A binder for the tail end of this Rrf2 family transcriptional regulator faced a problem of mixed chemistry. The site was a helical stretch running out into a loop, with acidic, basic, polar and hydrocarbon side chains close together. Burying such a surface costs its polar groups their water, and a partner has to make good the loss.

The target sequence was: MRLSTRGDYAVRAVLELAERPAGVPLPLHELAARAGVPEKYLEQILMRLRAARILSARRGAQGGYLLARPPEEITVGDIVRVMDGPLAPIACASKTAYESCPAWRCADAANCTLRGFWTEVRDAVADVVDHTTFADLAARASEQRAVHTLTYQI

The starting binder, a 94-residue miniprotein, was: IKRLIRRLFNRMKNRILRQIRRHRRRGRRRGGSRRRIKRQVKRQLDFLERIVEKIFKRIPRKFTRKQAERLKRFVRSQRDRVVRRAERALDALN

Backbone model:
Amino acid sequence: MRLSTRGDYAVRAVLELAERPAGVPLPLHELAARAGVPEKYLEQILMRLRAARILSARRGAQGGYLLARPPEEITVGDIVRVMDGPLAPIACASKTAYESCPAWRCADAANCTLRGFWTEVRDAVADVVDHTTFADLAARASEQRAVHTLTYQI
Amino acid sequence: IKRLIRRLFNRMKNRILRQIRRHRRRGRRRGGSRRRIKRQVKRQLDFLERIVEKIFKRIPRKFTRKQAERLKRFVRSQRDRVVRRAERALDALN
Repeated sequence: MRLSTRGDYAVRAVLELAERPAGVPLPLHELAARAGVPEKYLEQILMRLRAARILSARRGAQGGYLLARPPEEITVGDIVRVMDGPLAPIACASKTAYESCPAWRCADAANCTLRGFWTEVRDAVADVVDHTTFADLAARASEQRAVHTLTYQI
Repeated sequence: IKRLIRRLFNRMKNRILRQIRRHRRRGRRRGGSRRRIKRQVKRQLDFLERIVEKIFKRIPRKFTRKQAERLKRFVRSQRDRVVRRAERALDALN
């Protein structure tokens, strides 16, 4: 399964916010610039993330966007589901948005075999994205920046 | 330089150990897989190896051969300490 453009942009935006000190909002234009996302497109993404209570917004001269929950409580899987829906490539392999084939088609051996396969794919993706928090990603990004600084000082 | 490297590797070690402890709290009751946490730790150790490689690539450009070898040995010892601590913590999940 491929992450959509909006899913990728959403992950980038949330990571930028996770790297900020707690409670410090980031204005839309600055978040767009840091994430490398067109501002108009980012606006739509942020509205969805606000509706899902991943982000909150502050008004005023020092306003902007910030995480509504601590980054250690937000997983990559949370963002992917908000932006792209269930992780399953097909509905009958979905854990959260299951849709069966027509009832009498459930006995189709070919569909049952492929459902098993796509469930395995879904589970592998879920294993990675649901166990990766934005605190983890922010820490890795900080470590990468520290290495970059070290290599120039050496 | 050694102080900065030690501090960086200690941060990485502590992050990996926190992930293992987090899994331990959730693990067996929820049907948590030891395979899952081992894969997660392996990915973190692979990231550590990439950092070691980046440090090694830069050393010859700035140091004498003796200085470079001393720093490489130090970096390897710090890496080995992180690997040993992570492996011990994974074994303790048994």

All structures and binding effects described here were estimated by computation and would need to be confirmed at the bench. The starting binder could not be placed on the target with any confidence.

The first step, L4→Q in the binder's first helix, sent predicted binding sharply upward. A defined complex emerged, in which Q4 lay against the target's L150 and hydrogen-bonded to the backbone of T151. Loops often leave backbone groups exposed, and an amide can pair with them as leucine cannot, which may have helped settle the binder in place. This design became the running best.

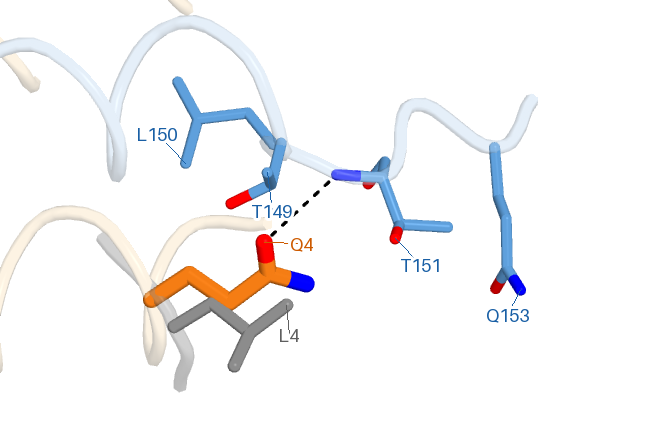
L4→Q beside the target's T149, L150, T151 and Q153, with the old side chain in gray, the new one in orange and target residues in blue. Here and below, any dashes link polar atoms that lie close in one sampled model; a bond that most other predictions lack is treated as absent in the text.

The F63→L variant, edited in a binder loop, probably bound the target better. The phenylalanine had rested on the target's Y152 and I154, whereas the leucine made no lasting contact, and a hydrogen bond from the binder's Q19 to the target's D136 also disappeared. The contacts did not explain the gain. L63 joined Q4 in the running best.

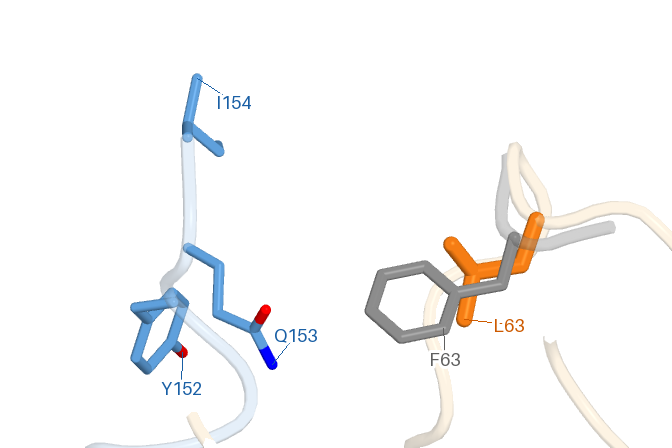
F63→L with the target's Y152, Q153 and I154.

Applied to this binder, K2→A was predicted to be neutral. Neither side chain at this first-helix position engaged the target steadily, and the edit was not kept.

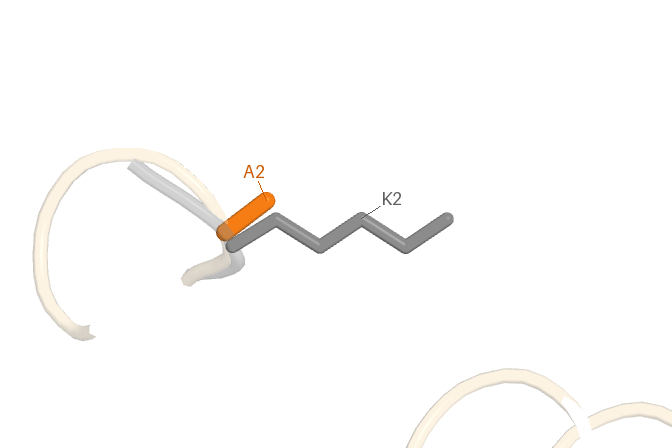
K2→A, with no target residue near enough to draw.

With I1→V and Q4→I introduced together, predicted affinity fell. Both positions still touched the target's L150, and V1, at the binder's tip, also reached I154, but the binder's R58 lost a hydrogen bond to the target's H148. Giving up the amide at position 4 was a plausible cause, though the two edits could not be separated. Both were dropped.

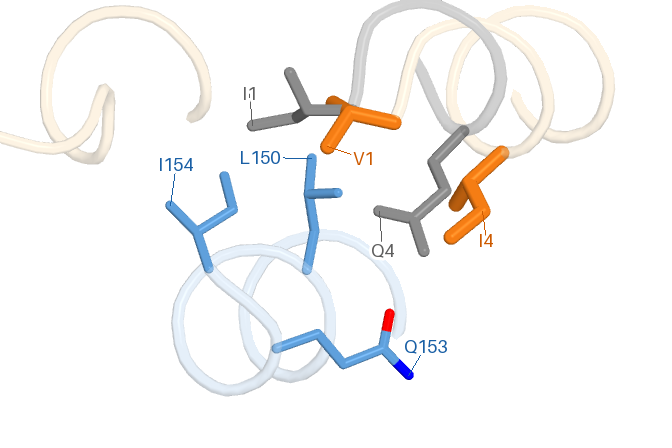
I1→V and Q4→I with the target's L150, Q153 and I154.

For Q40→K with Q44→E, both in the second helix, the computed direction of binding was upward. Q40 had simply leaned on the target's H131, while K40 hydrogen-bonded to that residue's backbone and formed a salt bridge with D136. Q44 had lacked a steady partner, while E44 bridged to the target's R140, despite lying near the like charge of D136. Elsewhere the binder's Q19 regained its bond to D136, R36 bonded to H131, and K54 met V147. The likely explanation was that a base and an acid now faced the target's acid and base. Both edits entered the running best.

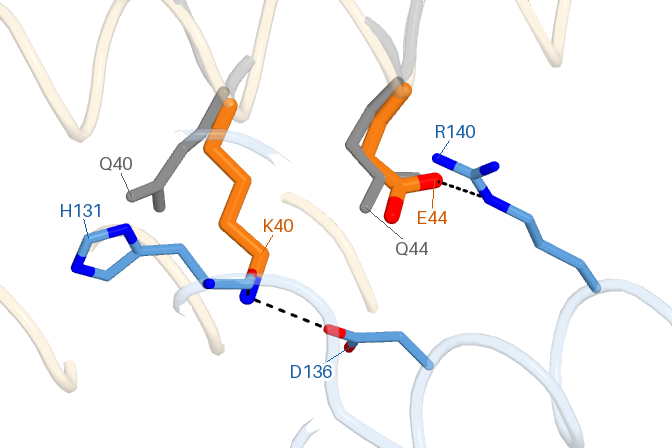
Q40→K and Q44→E with the target's H131, D136 and R140.

The variant carrying R35→E and R36→A, earlier in the same helix, probably bound about equally. Position 35 stayed clear of the target. A36 still touched the target's H131 but lacked the arginine's hydrogen bond, and the binder's K54 slipped off V147. Neither contact appeared essential, and the running best stood.

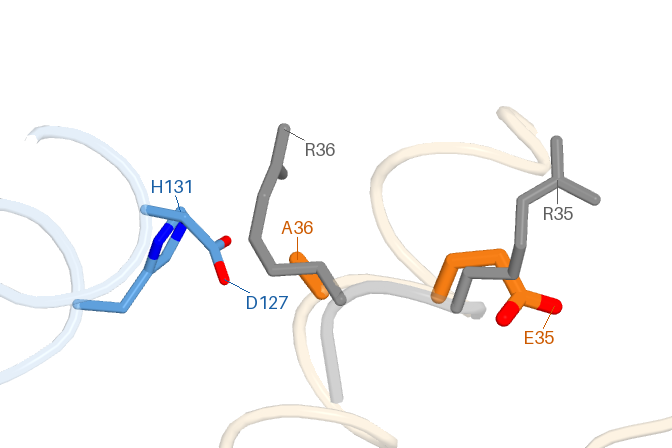
R35→E and R36→A with the target's D127 and H131.

F47→Q was predicted to be severely detrimental. From the second helix, F47 had lain across the target's R140, E143 and Q144, and with glutamine there the complex could no longer be modelled reliably. Long polar side chains have hydrocarbon stems, and these probably formed a bed for the ring that a smaller, flexible amide could not fill. F47 stayed.

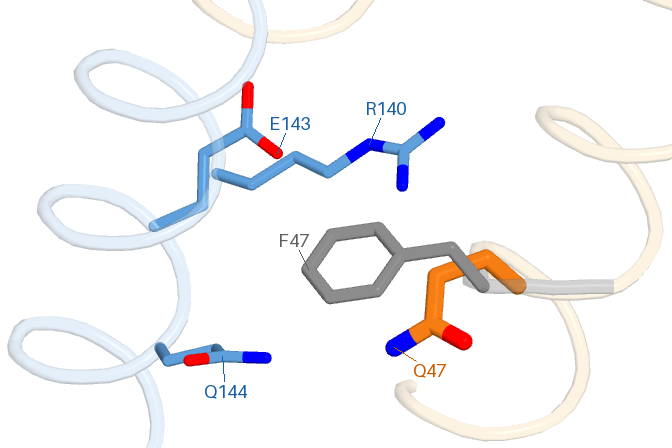
F47→Q with the target's R140, E143 and Q144.

Once E44→K was introduced, modelled affinity fell steeply. The lysine formed a salt bridge with the target's D136, but the bridge to R140 was gone, as were the hydrogen bonds from the binder's Q19 to D136 and from K40 to the H131 backbone. Although the edit removed the pairing of like charges with D136, the link to R140 seemed to matter more, and K44 may also have competed with K40 for the same acid. E44 was retained.

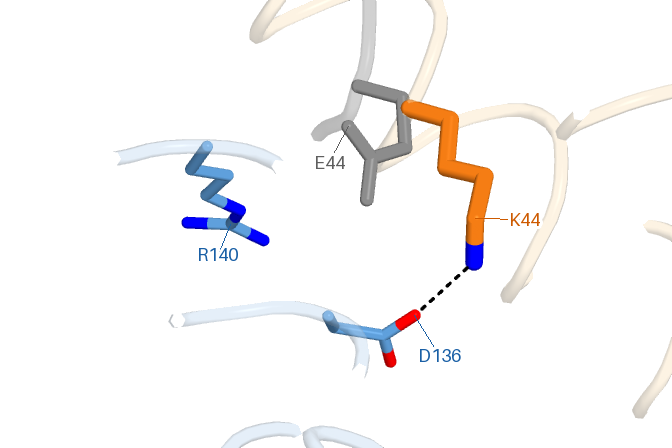
E44→K with the target's D136 and R140.

Combining Q4→I with F47→M drove predicted binding far downward. No trustworthy placement remained. The pair removed both the amide that bonded to the target's T151 and the ring that covered R140, E143 and Q144. Methionine is hydrophobic but offers no flat face, which may have mattered, although either edit could have been responsible. Neither was kept.

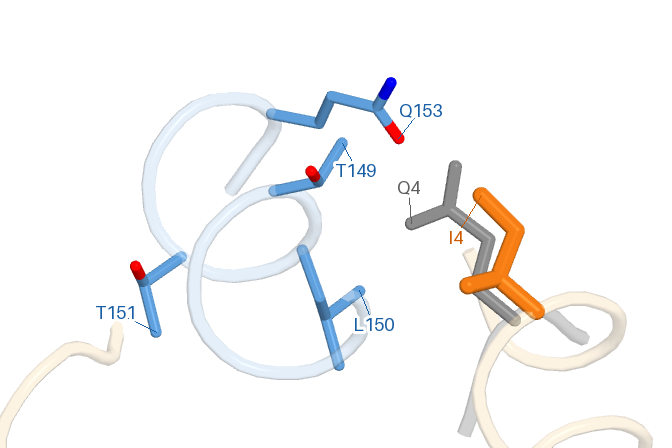
Q4→I with the target's T149, L150, T151 and Q153.

The R25→A variant probably bound about as well as the running best. This first-helix position had no steady target contact before or after, and the binder's K54 again left V147 without evident cost. The edit was set aside.

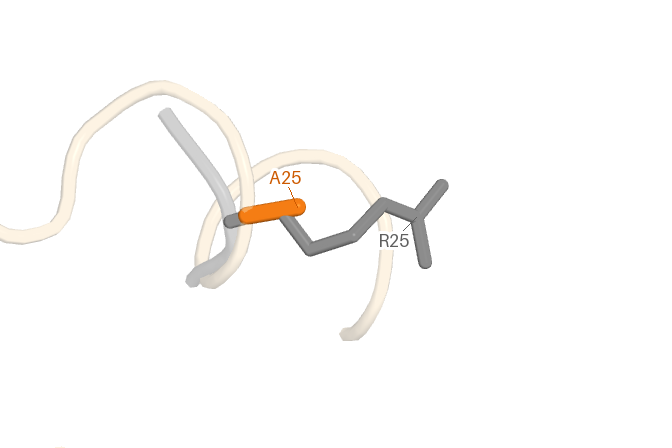
R25→A, with no target residue within drawing range.

Applied together, R36→A and I59→L were predicted to be neutral. A36 again touched the target's H131 without a hydrogen bond, and loop position 59 gave up a glancing contact with Y152. The binder's L63 now met Y152 and its R39 rested on D127, perhaps in compensation. The running best was unchanged.

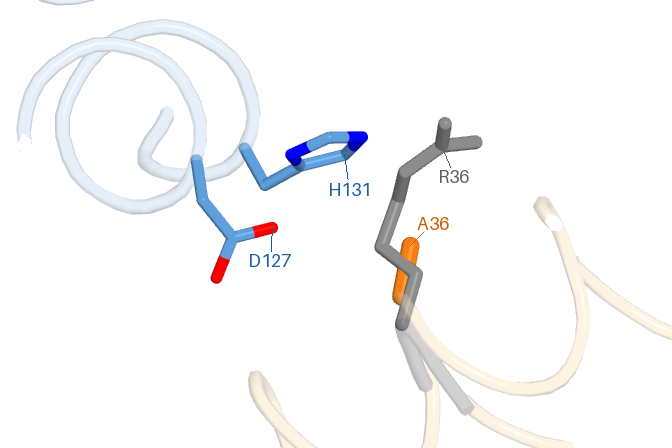
R36→A with the target's D127 and H131.

With K40→Y in place, computed affinity dropped a long way. The tyrosine only grazed the target's D136, replacing neither the salt bridge nor the bond to the H131 backbone, and the binder's Q19 also let go of D136. A rigid, uncharged ring was apparently a poor substitute for a flexible cation here. K40 remained.

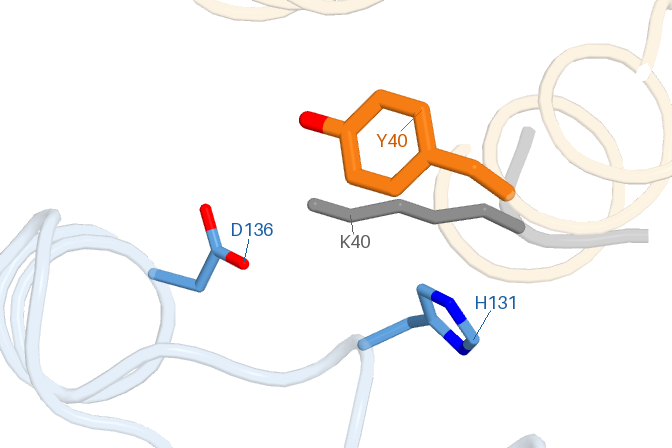
K40→Y with the target's H131 and D136.

E53→D moved predicted binding in neither direction. It shortened a second-helix acid that had no steady target partner in either form, and it was not carried forward.

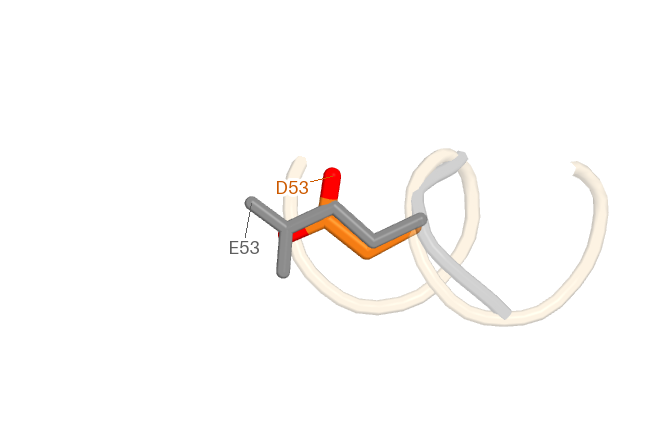
E53→D, with no target residue close enough to show.

The K54→A variant probably bound about equally too. The lysine had lain against the target's V147, which alanine scarcely reached. This contact had already vanished in other neutral steps, so it seemed peripheral. The running best kept its lysine.

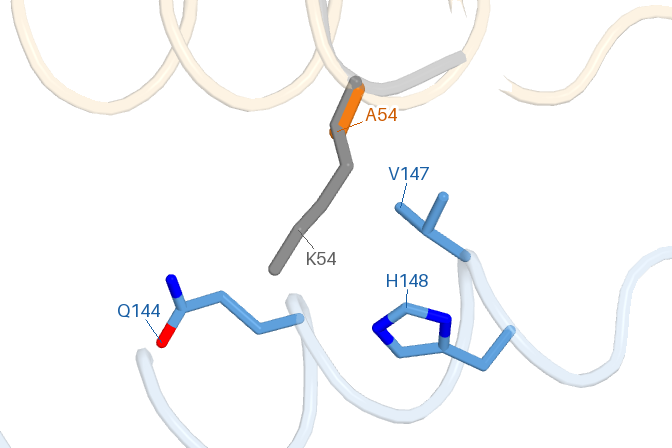
K54→A with the target's Q144, V147 and H148.

In the second helix, I51→F was predicted to be strongly detrimental. Isoleucine had fitted against the target's Q144 and V147, whereas the ring touched E143 and V147. The binder's L8 gained a contact with A146, while Q19 lost D136 and K54 lost V147. These scattered changes suggested that the ring was too bulky and had shifted the helices on the target. The edit was discarded.

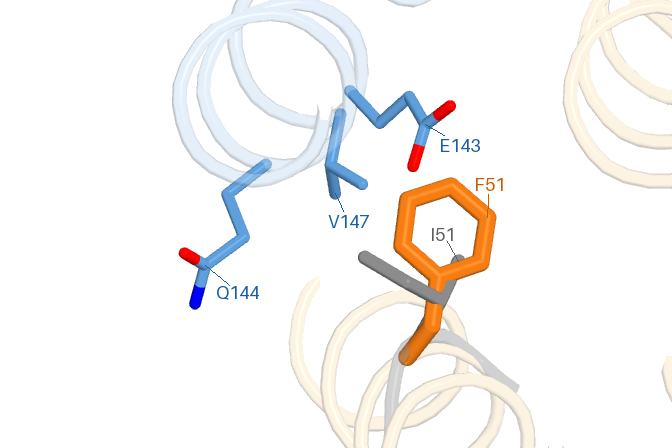
I51→F with the target's E143, Q144 and V147.

With I55→V introduced a turn further along, predicted affinity held steady. Valine kept isoleucine's contacts with the target's V147 and L150, so the smaller branched side chain seemed sufficient for this hydrophobic patch. I55 stayed in the running best.

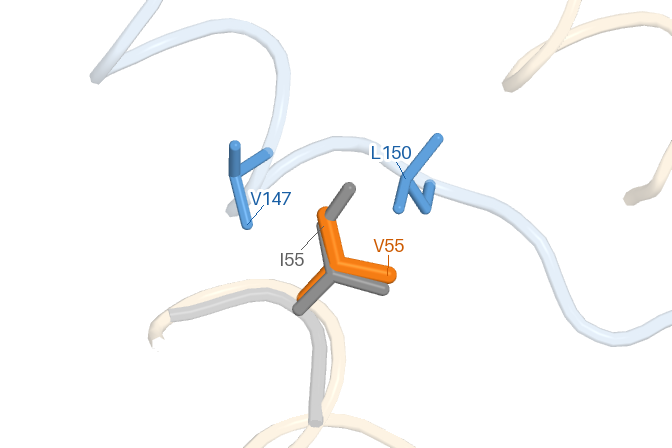
I55→V with the target's V147 and L150.

For F47→Y with R58→N, the modelled direction was downward. Y47 stayed on the target's R140 and hydrogen-bonded to its backbone and to E143, but no longer covered Q144. R58, in the second helix, had rested on H148 and bonded to its side chain and backbone, with a backbone bond to Y152 as well. The shorter N58 merely touched T151. The binder's Q4 and Q19 also lost their hydrogen bonds, and I51 left Q144. The new bonds presumably failed to repay these losses, but the blame could not be assigned to one edit, and neither was kept.

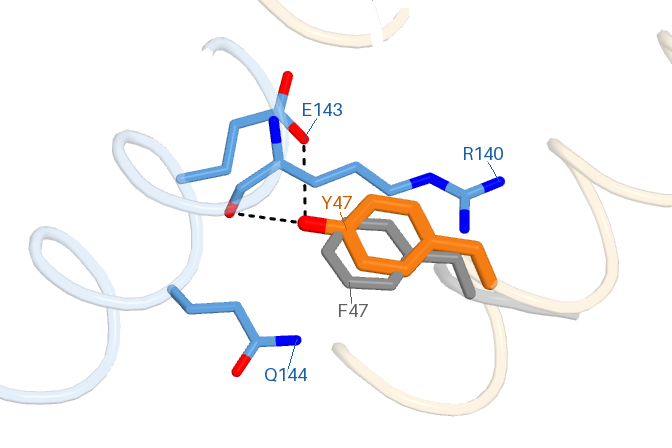
F47→Y with the target's R140, E143 and Q144.

The I51→L variant probably bound about equally. Leucine preserved the contacts with the target's Q144 and V147 and added E143. Unlike phenylalanine, it matches isoleucine in size, which supported the idea that bulk was the constraint here. It did not displace the running best.

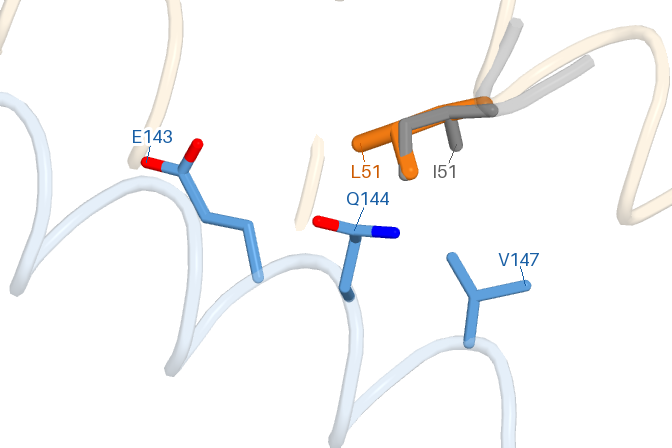
I51→L with the target's E143, Q144 and V147.

The best design overall was therefore the one reached at the fifth step, carrying L4→Q, Q40→K, Q44→E and F63→L. It was predicted to bind far better than the start, through a confidently modelled interface.

Its sequence was: IKRQIRRLFNRMKNRILRQIRRHRRRGRRRGGSRRRIKRKVKRELDFLERIVEKIFKRIPRKLTRKQAERLKRFVRSQRDRVVRRAERALDALN

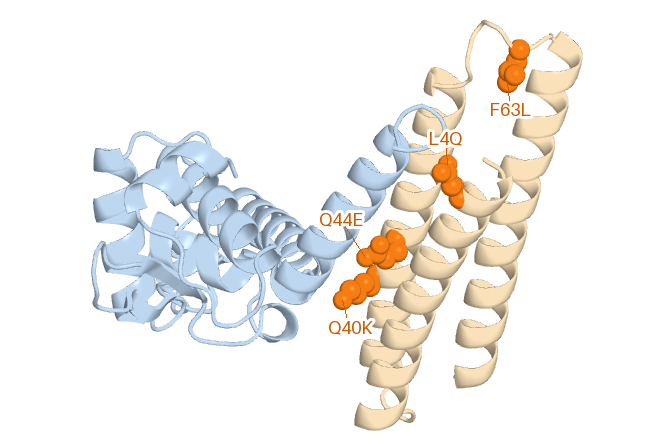
The whole final complex, with the target in pale blue, the binder in pale orange and side chains that differ from the start as orange spheres.

For this target, the predictions favored a binder whose chemistry changed along the site. At one end they favored lysine at binder position 40, facing the target's D136 and H131, and glutamate at 44, facing R140. In the middle they favored phenylalanine at 47 across R140, E143 and Q144, then medium-sized aliphatic side chains: isoleucine or leucine at 51 against Q144 and V147, and isoleucine or valine at 55 against V147 and L150. At the loop they favored glutamine at 4, beside L150 and T151, and, less certainly, arginine at 58 against H148. Leucine at 63 was preferred to phenylalanine for no evident reason. The binder's R15 also bridged to E143, and its R39 and R43 to D127, though these were never varied, while positions 2, 25, 35, 36, 53, 54 and 59 tolerated the edits tried. The changes to avoid, as computed, were an aromatic ring at 40 or 51, a positive charge at 44, and the loss of the ring at 47 or the amide at 4.